A glutamate on a β-strand was the landmark of this site on a BolA family transcriptional regulator from Pseudomonadota. The strand led into an acidic loop, with a helix nearby. The binder was a nanobody, numbered here sequentially along its chain. All structures and binding effects below came from computation, and none should be taken as an experimental result.

Target sequence: MKAVDIEARISAGLEGAQVSVETDDEHHYFVTVIWTGFEGMAPLARQRAVYATLGDAFATGAVHALALKTWTPDQAK

Starting nanobody: QVQLVESGGGSVQAGGSLRLSCVASGDTSSIYRMGWFRQAPGKEREGVAALNTDIGIPYYADSVKGRFTVSLDNAKNTVYLQMNSLKPEDTALYYCAAAAFGTGNVHSEESYDYWGQGTQVTVSA

Predicted structure:
Amino acid sequence: MKAVDIEARISAGLEGAQVSVETDDEHHYFVTVIWTGFEGMAPLARQRAVYATLGDAFATGAVHALALKTWTPDQAK
Amino acid sequence: QVQLVESGGGSVQAGGSLRLSCVASGDTSSIYRMGWFRQAPGKEREGVAALNTDIGIPYYADSVKGRFTVSLDNAKNTVYLQMNSLKPEDTALYYCAAAAFGTGNVHSEESYDYWGQGTQVTVSA
Repeated sequence: MKAVDIEARISAGLEGAQVSVETDDEHHYFVTVIWTGFEGMAPLARQRAVYATLGDAFATGAVHALALKTWTPDQAK
Repeated sequence: QVQLVESGGGSVQAGGSLRLSCVASGDTSSIYRMGWFRQAPGKEREGVAALNTDIGIPYYADSVKGRFTVSLDNAKNTVYLQMNSLKPEDTALYYCAAAAFGTGNVHSEESYDYWGQGTQVTVSA
């Protein structure tokens, strides 16, 4: 799955989120999501919200090696 | 409005070492990733190493893994490329590049917003 496709899915599911998807080999991804919607969410809930936007990508193995950071705008400062 | 200035290039014999520096100035708080590229005569410019400046994740092209190390000195807004065990095939013009928060392959030119003018590295047999 291309980095831009991962970004597009997350952005579509988490309205107003800022998203960065980095890769050096198109197999391993580092993802950062900054979203006001994370306010009041525990870390596991934030991860689940992001993973939900990626749907079948986990089931197919297209997104198997993903490191994820989830911040509110205040935390990203 | 970010300016990048490379230094540290030069001539060495095969097996030698060089350390390149890239000093960033201007709106440096917007920089999220810095990368090193190189272009040998008659070849396309290729990504060599990169560093996510927020959490310090480094990336390397396969051709340089184990020989090159990228690092950051936040106090000086400077990224370094330590090049060890240099080979004649490492001869190239080396460019520093910087990117704001965004998406892409870290070794692709299109993933970067700002570029330095380059510093020459020459490795003789």

That glutamate, the target's Glu22, began in a salt bridge with the binder's Arg33 in CDR1 and in hydrogen bonds with Asn52 and Tyr59 in CDR2. CDR3 ran along the strand toward the loop. Each design was made from, and compared with, the best one so far, called the baseline.

## Design 1: N105S

With N105S in CDR3, predicted affinity fell. The binder's Asn105 had rested against the target's Asp24 and hydrogen-bonded to Glu26 in the acidic loop. Serine only grazed the target's Thr23, probably because its shorter side chain could not reach as far as the amide.

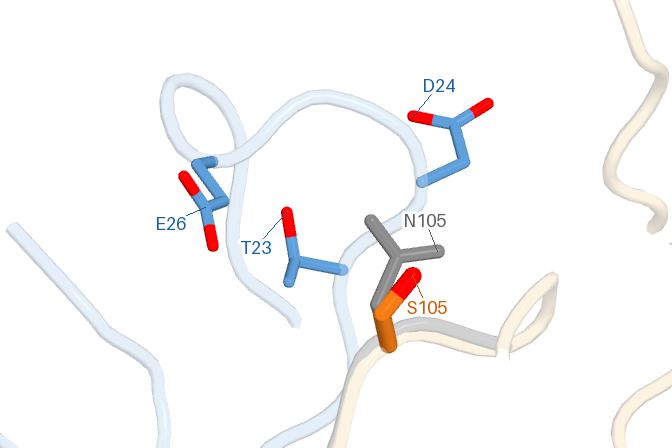
N105S beside target Thr23, Asp24 and Glu26, with the old side chain gray, the new one orange and target residues blue. Here and below, any dashes link polar atoms that lie close in one sampled model; a bond that most other predictions lack is treated as absent in the text.

## Design 2: T103K

T103K, also in CDR3, scored far below the baseline. The binder's Thr103 had nestled between the target's helix (Ala3, Val4, Glu7) and strand (Val21), hydrogen-bonding to Glu7 and the Val21 backbone. The lysine variant could not be docked reliably. Although its charge complemented Glu7, lysine was probably too long for this niche.

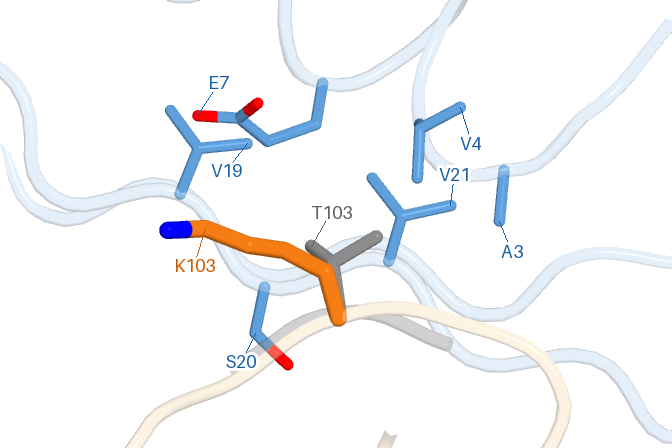
T103K with target Ala3, Val4, Glu7 and Val21.

## Design 3: D54L

D54L in CDR2 left computed binding about level. Leucine kept the aspartate's contact with the target's Trp71 and added Ala76. The binder's Ile55 moved from target Phe30 to Trp71, its Tyr59 picked up Phe30, and its Val106 left target Thr23. These gains and losses may have cancelled, and the baseline stood.

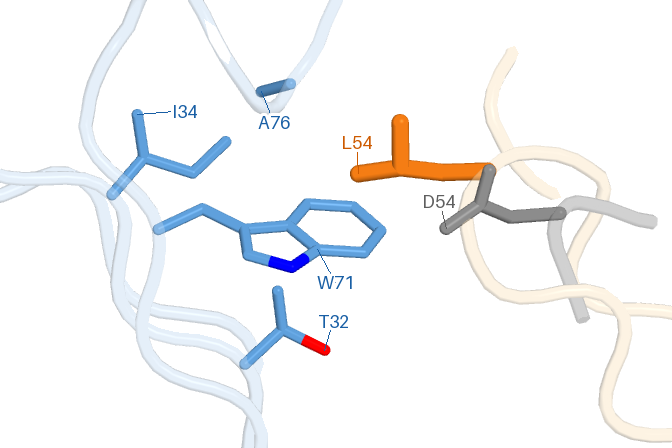
D54L with target Trp71 and Ala76.

## Design 4: H107K

The CDR3 replacement H107K was expected to be a much weaker binder. Lysine lay against the target's Asp24, as histidine had, without forming a salt bridge. Elsewhere, the binder's Tyr59 lost its hydrogen bond to target Glu22, Asn52 stopped packing there, and Val106 left target Thr23. The cost may have come from this wider loosening.

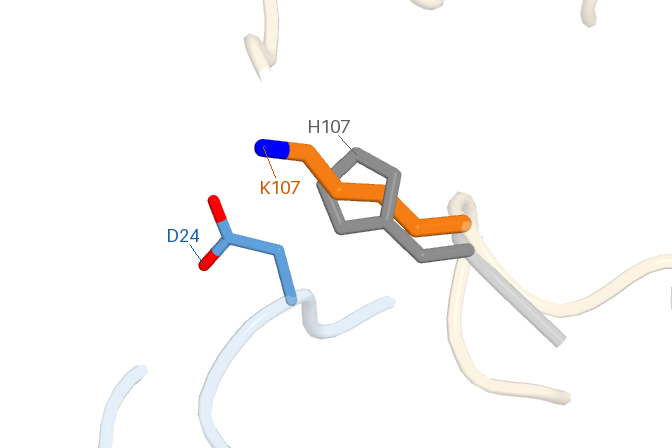
H107K next to target Asp24.

## Design 5: F101W and N105S

Pairing F101W with N105S in CDR3 sent predicted affinity sharply down. Like phenylalanine, the binder's Trp101 covered the target's Gln18, Val19, Ser20, Thr32 and Ile34, and it added a hydrogen bond to the Val19 backbone. Ser105 again gave up target Asp24 and Glu26, while the binder's Asp54 left target Trp71. The drop exceeded that for N105S alone, which the tryptophan's own contacts did not explain.

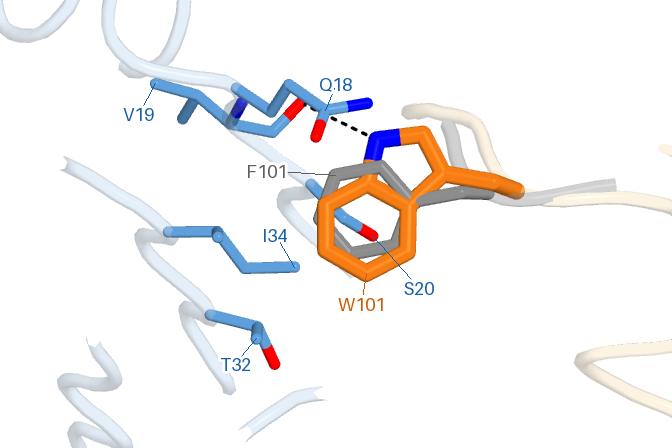
F101W over target Gln18, Val19, Ser20, Thr32 and Ile34.

## Design 6: I57R and F101W

I57R in CDR2, together with F101W, scored above the baseline. The binder's Arg57 lay against the target's Phe30 as isoleucine had, and arginine's flat, charged tip can suit an aromatic ring. Trp101 again covered the strands and bonded to the backbone of target Val19, something phenylalanine, lacking a ring NH, cannot do. Neither replacement was tested alone, so the credit could not be divided. Both entered the new baseline.

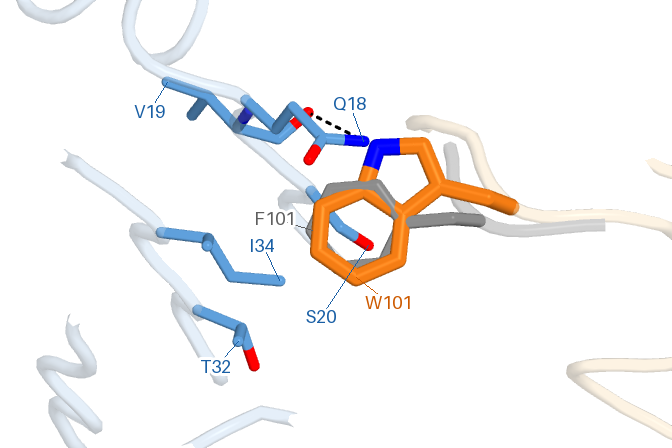
F101W with target Gln18, Val19, Ser20, Thr32 and Ile34.

## Design 7: R33G and G104L

Computed binding went down steeply with R33G in CDR1 and G104L in CDR3. No dependable pose emerged. The binder's Arg33 had supplied the salt bridge to target Glu22, and Gly104 had paired backbone to backbone with target Val21 and Thr23. Losing the charge or crowding that close pairing could each have been responsible.

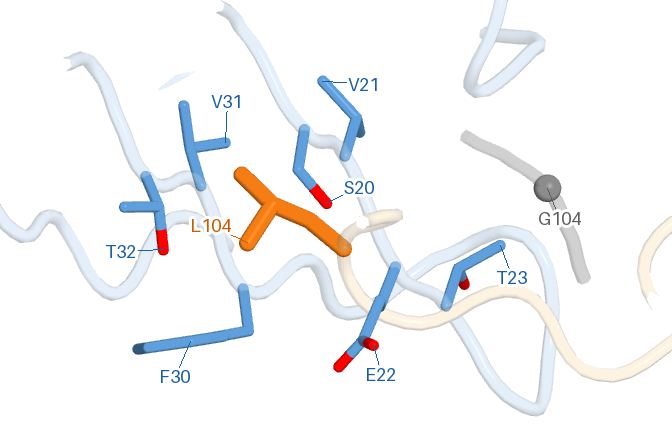
G104L laid onto the earlier design's pose, near target Val21, Glu22 and Thr23.

## Design 8: I55T

Predicted affinity rose with I55T in CDR2. In the baseline, the binder's Ile55 had touched the target's Phe30 and Lys69. Threonine kept only Lys69, and the binder's Tyr59 gained Phe30, while Asn105 and Val106 lost packing on target Asp24 and Thr23, respectively. A smaller, more polar branched residue may have suited the lysine's surroundings, though the contacts gave no clear cause. Thr55 was carried forward alongside Arg57 and Trp101.

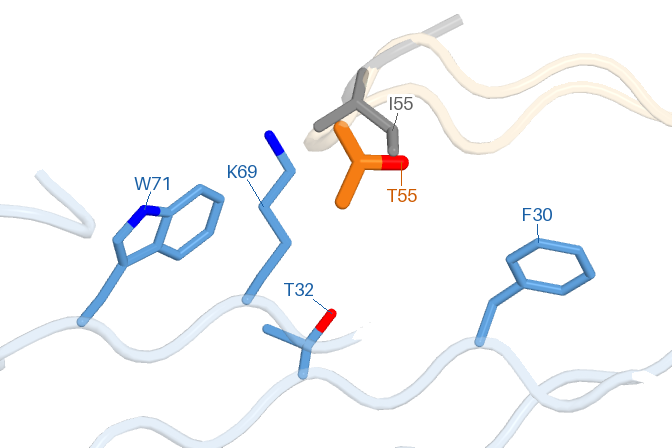
I55T with target Phe30 and Lys69.

## Design 9: N105S

On this baseline, N105S was expected to be a far weaker binder. The binder's Asn105 had been leaning on the target's Thr23 and still hydrogen-bonding to Glu26. Serine merely brushed Thr23. The missing Glu26 bond was common to every Ser105 design, making it a likely source of the penalty.

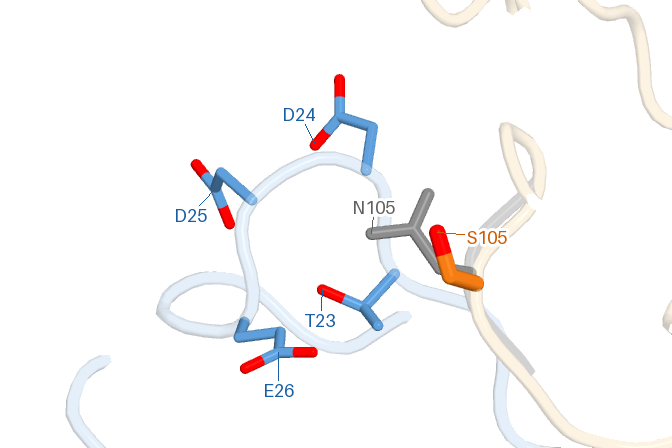
N105S beside target Thr23 and Glu26.

## Design 10: T103I

T103I brought a large fall in predicted affinity. Isoleucine still touched the target's Ala3, Val4 and Glu7, but had no hydroxyl to bond with Glu7 or the Val21 backbone. The binder's Trp101 also came away from target Thr32 and Ile34. New packing of its Arg33 on target Glu22 and a backbone bond from its Gly102 to target Val21 evidently did not compensate. The niche seemed to need a small polar group.

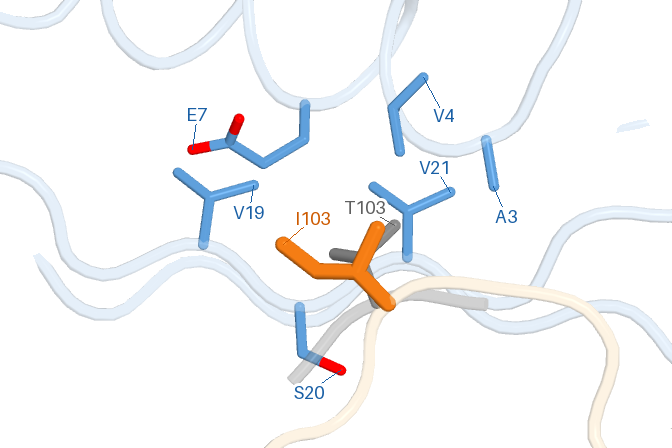
T103I among target Ala3, Val4, Glu7 and Val21.

## Design 11: D54L

D54L, made on the updated baseline, scored about the same as its parent. Leucine settled against the target's Trp71, which aspartate now only skimmed. However, the binder's Thr55 moved from target Lys69 to Trp71, and its Tyr32 lost target Ser20 and Thr32. Extra hydrophobic contact again appeared to be offset nearby, and Asp54 stayed.

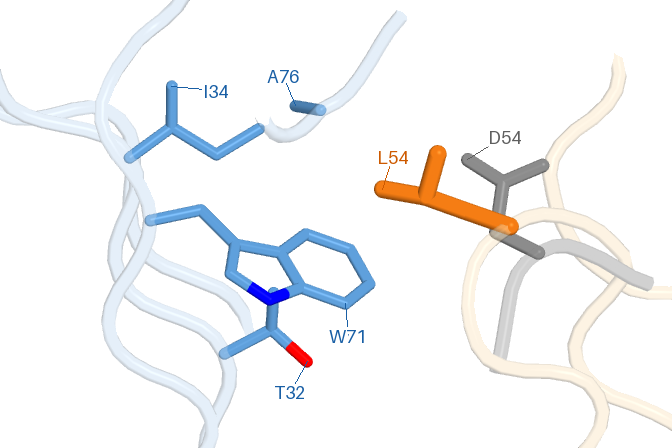
D54L near target Thr32 and Trp71.

## Design 12: N52T and T103S

For N52T in CDR2 with T103S, computed binding went far down. The binder's Thr52 scarcely reached target Glu22, to which asparagine had hydrogen-bonded. Ser103 kept the bond to the target's Val21 backbone but lost the one to Glu7, along with packing on Ala3 and Val4. The pose shifted, and the binder's Tyr32 and Thr55 lost their contacts. Either shortened side chain might have started the slip.

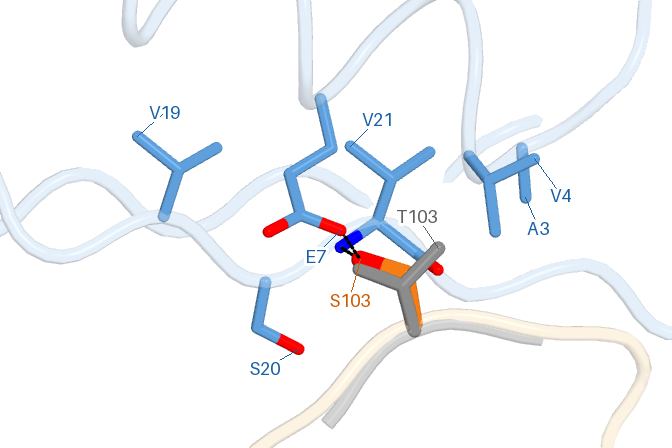
T103S with target Ala3, Val4, Glu7 and Val21.

## Design 13: R33N and Y59G

R33N in CDR1 combined with Y59G in CDR2 scored far below the baseline. Its placement on the target was uncertain. The replacements removed the binder's salt bridge and tyrosine hydrogen bond to target Glu22, plus the ring that had covered Glu22, Asp24 and Phe30. Stripping the glutamate of these partners was a plausible cause, though their separate roles remained unresolved.

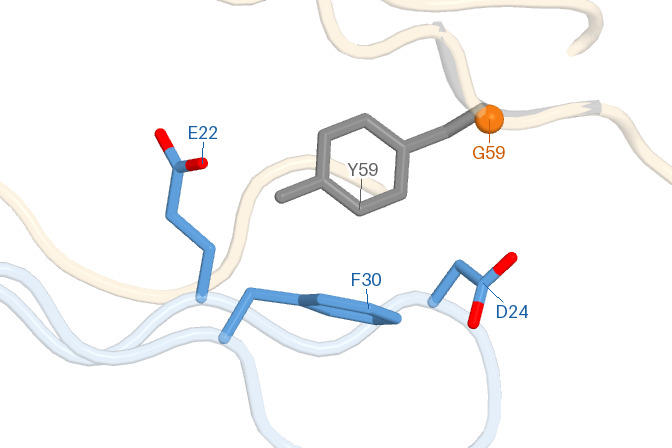
Y59G laid onto the earlier design's pose, with target Glu22, Asp24 and Phe30.

## Design 14: G104P and N105F

Predicted affinity fell heavily when CDR3 took G104P and N105F. No convincing complex was found. Proline has no backbone NH and restricts the chain, so it may have broken the pairing of the binder's Gly104 with target Val21 and Thr23. Phenylalanine, for its part, could not replace the hydrogen bond from Asn105 to target Glu26.

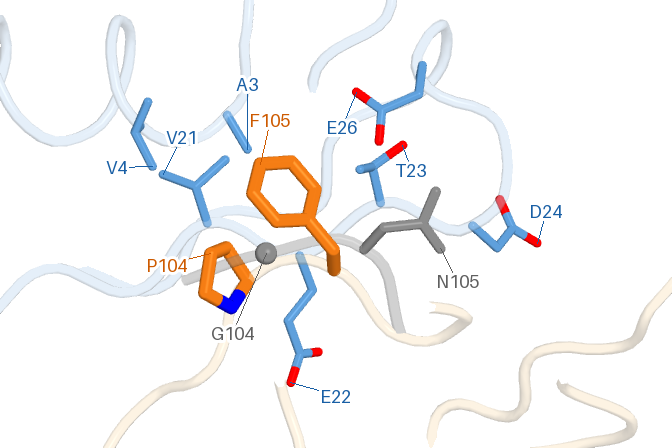
G104P and N105F laid onto the earlier design's pose, near target Val21, Thr23 and Glu26.

## Design 15: V106P

The CDR3 variant V106P was expected to be a much weaker binder. It also lacked a trustworthy pose. The binder's Val106 had sat against target Glu22 and Asp24, with a backbone hydrogen bond to Thr23. Proline probably disrupted that bond or bent the loop away, a hint that the main chain itself mattered here.

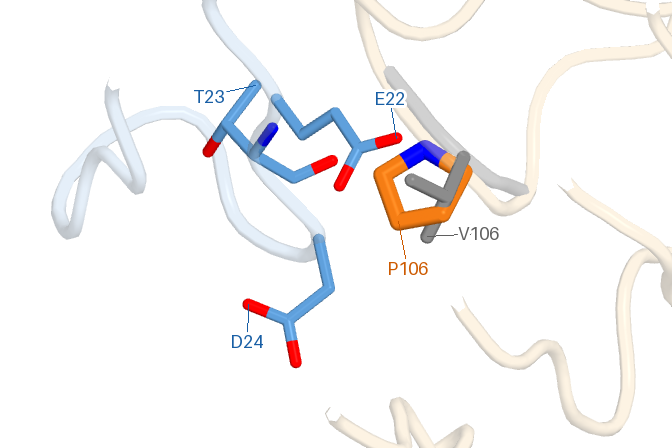
V106P laid onto the earlier design's pose, beside target Glu22, Thr23 and Asp24.

## Design 16: Y32D

Y32D in CDR1 drove computed binding sharply down. The binder's Tyr32 had lain on target Ser20 and hydrogen-bonded to target Thr32, whereas aspartate held no lasting contact. The binder's Asn105 regained target Asp24 to little avail. Aspartate was presumably too short, and its charge ill suited to an acidic surface.

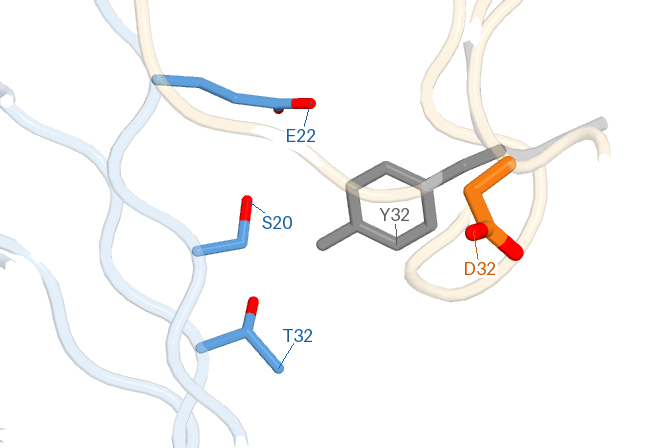
Y32D with target Ser20, Glu22 and Thr32.

## Design 17: T55A

T55A in CDR2 scored far below the baseline. Alanine still touched the target's Lys69, but the binder's Arg57 now sat near that like charge. The binder's Tyr32 also left target Ser20, and Thr103 lost its bond to target Glu7. Threonine may have been bulky enough to steady the loop without isoleucine's larger hydrophobic surface.

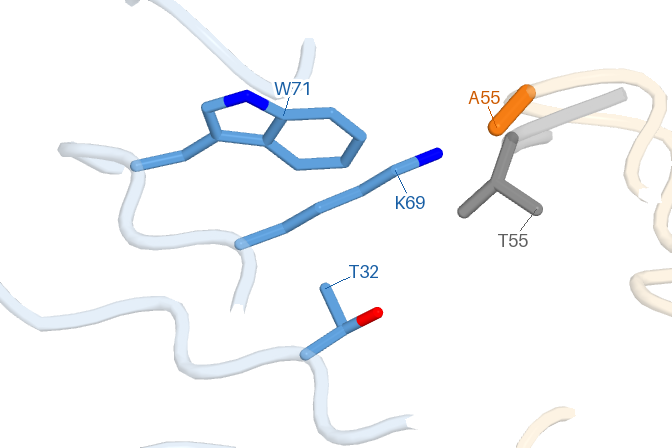
T55A with target Thr32, Lys69 and Trp71.

## What the predictions favored

Design 8, carrying I55T, I57R and F101W, was the best overall. It was expected to be a stronger binder than the starting nanobody, and its modelled interface was of moderate confidence.

Final nanobody: QVQLVESGGGSVQAGGSLRLSCVASGDTSSIYRMGWFRQAPGKEREGVAALNTDTGRPYYADSVKGRFTVSLDNAKNTVYLQMNSLKPEDTALYYCAAAAWGTGNVHSEESYDYWGQGTQVTVSA

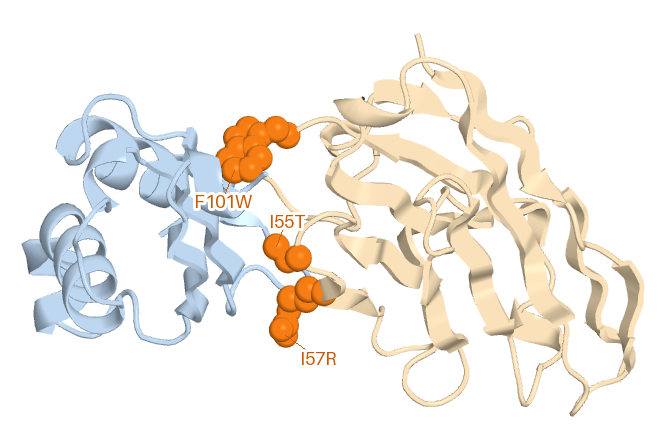
The whole final complex, with the target pale blue, the binder pale orange and side chains that differ from the start as orange spheres.

The predictions favored a CDR3 paired backbone to backbone with the target's Val21 and Thr23, through the binder's Gly104 and Val106. Around it, they preferred a small, branched hydroxyl residue at binder position 103 for target Glu7 and Val21, an amide at 105 long enough to reach target Glu26, and histidine over lysine at 107.

Target Glu22 was best served by the binder's Arg33, Asn52 and Tyr59, although these were only changed in paired replacements. The binder's Tyr32 supplied a ring and hydroxyl for target Ser20 and Thr32. Threonine was preferred at binder position 55, beside target Lys69, while Trp101 over the strands and Arg57 on target Phe30 were favored as a pair. Leucine at binder position 54 made little difference.

The changes to avoid, by these predictions, were proline or added bulk in the binder's paired backbone stretch, shortening side chains that reached polar partners, and placing lysine at 103 or 107 simply because the target nearby was acidic.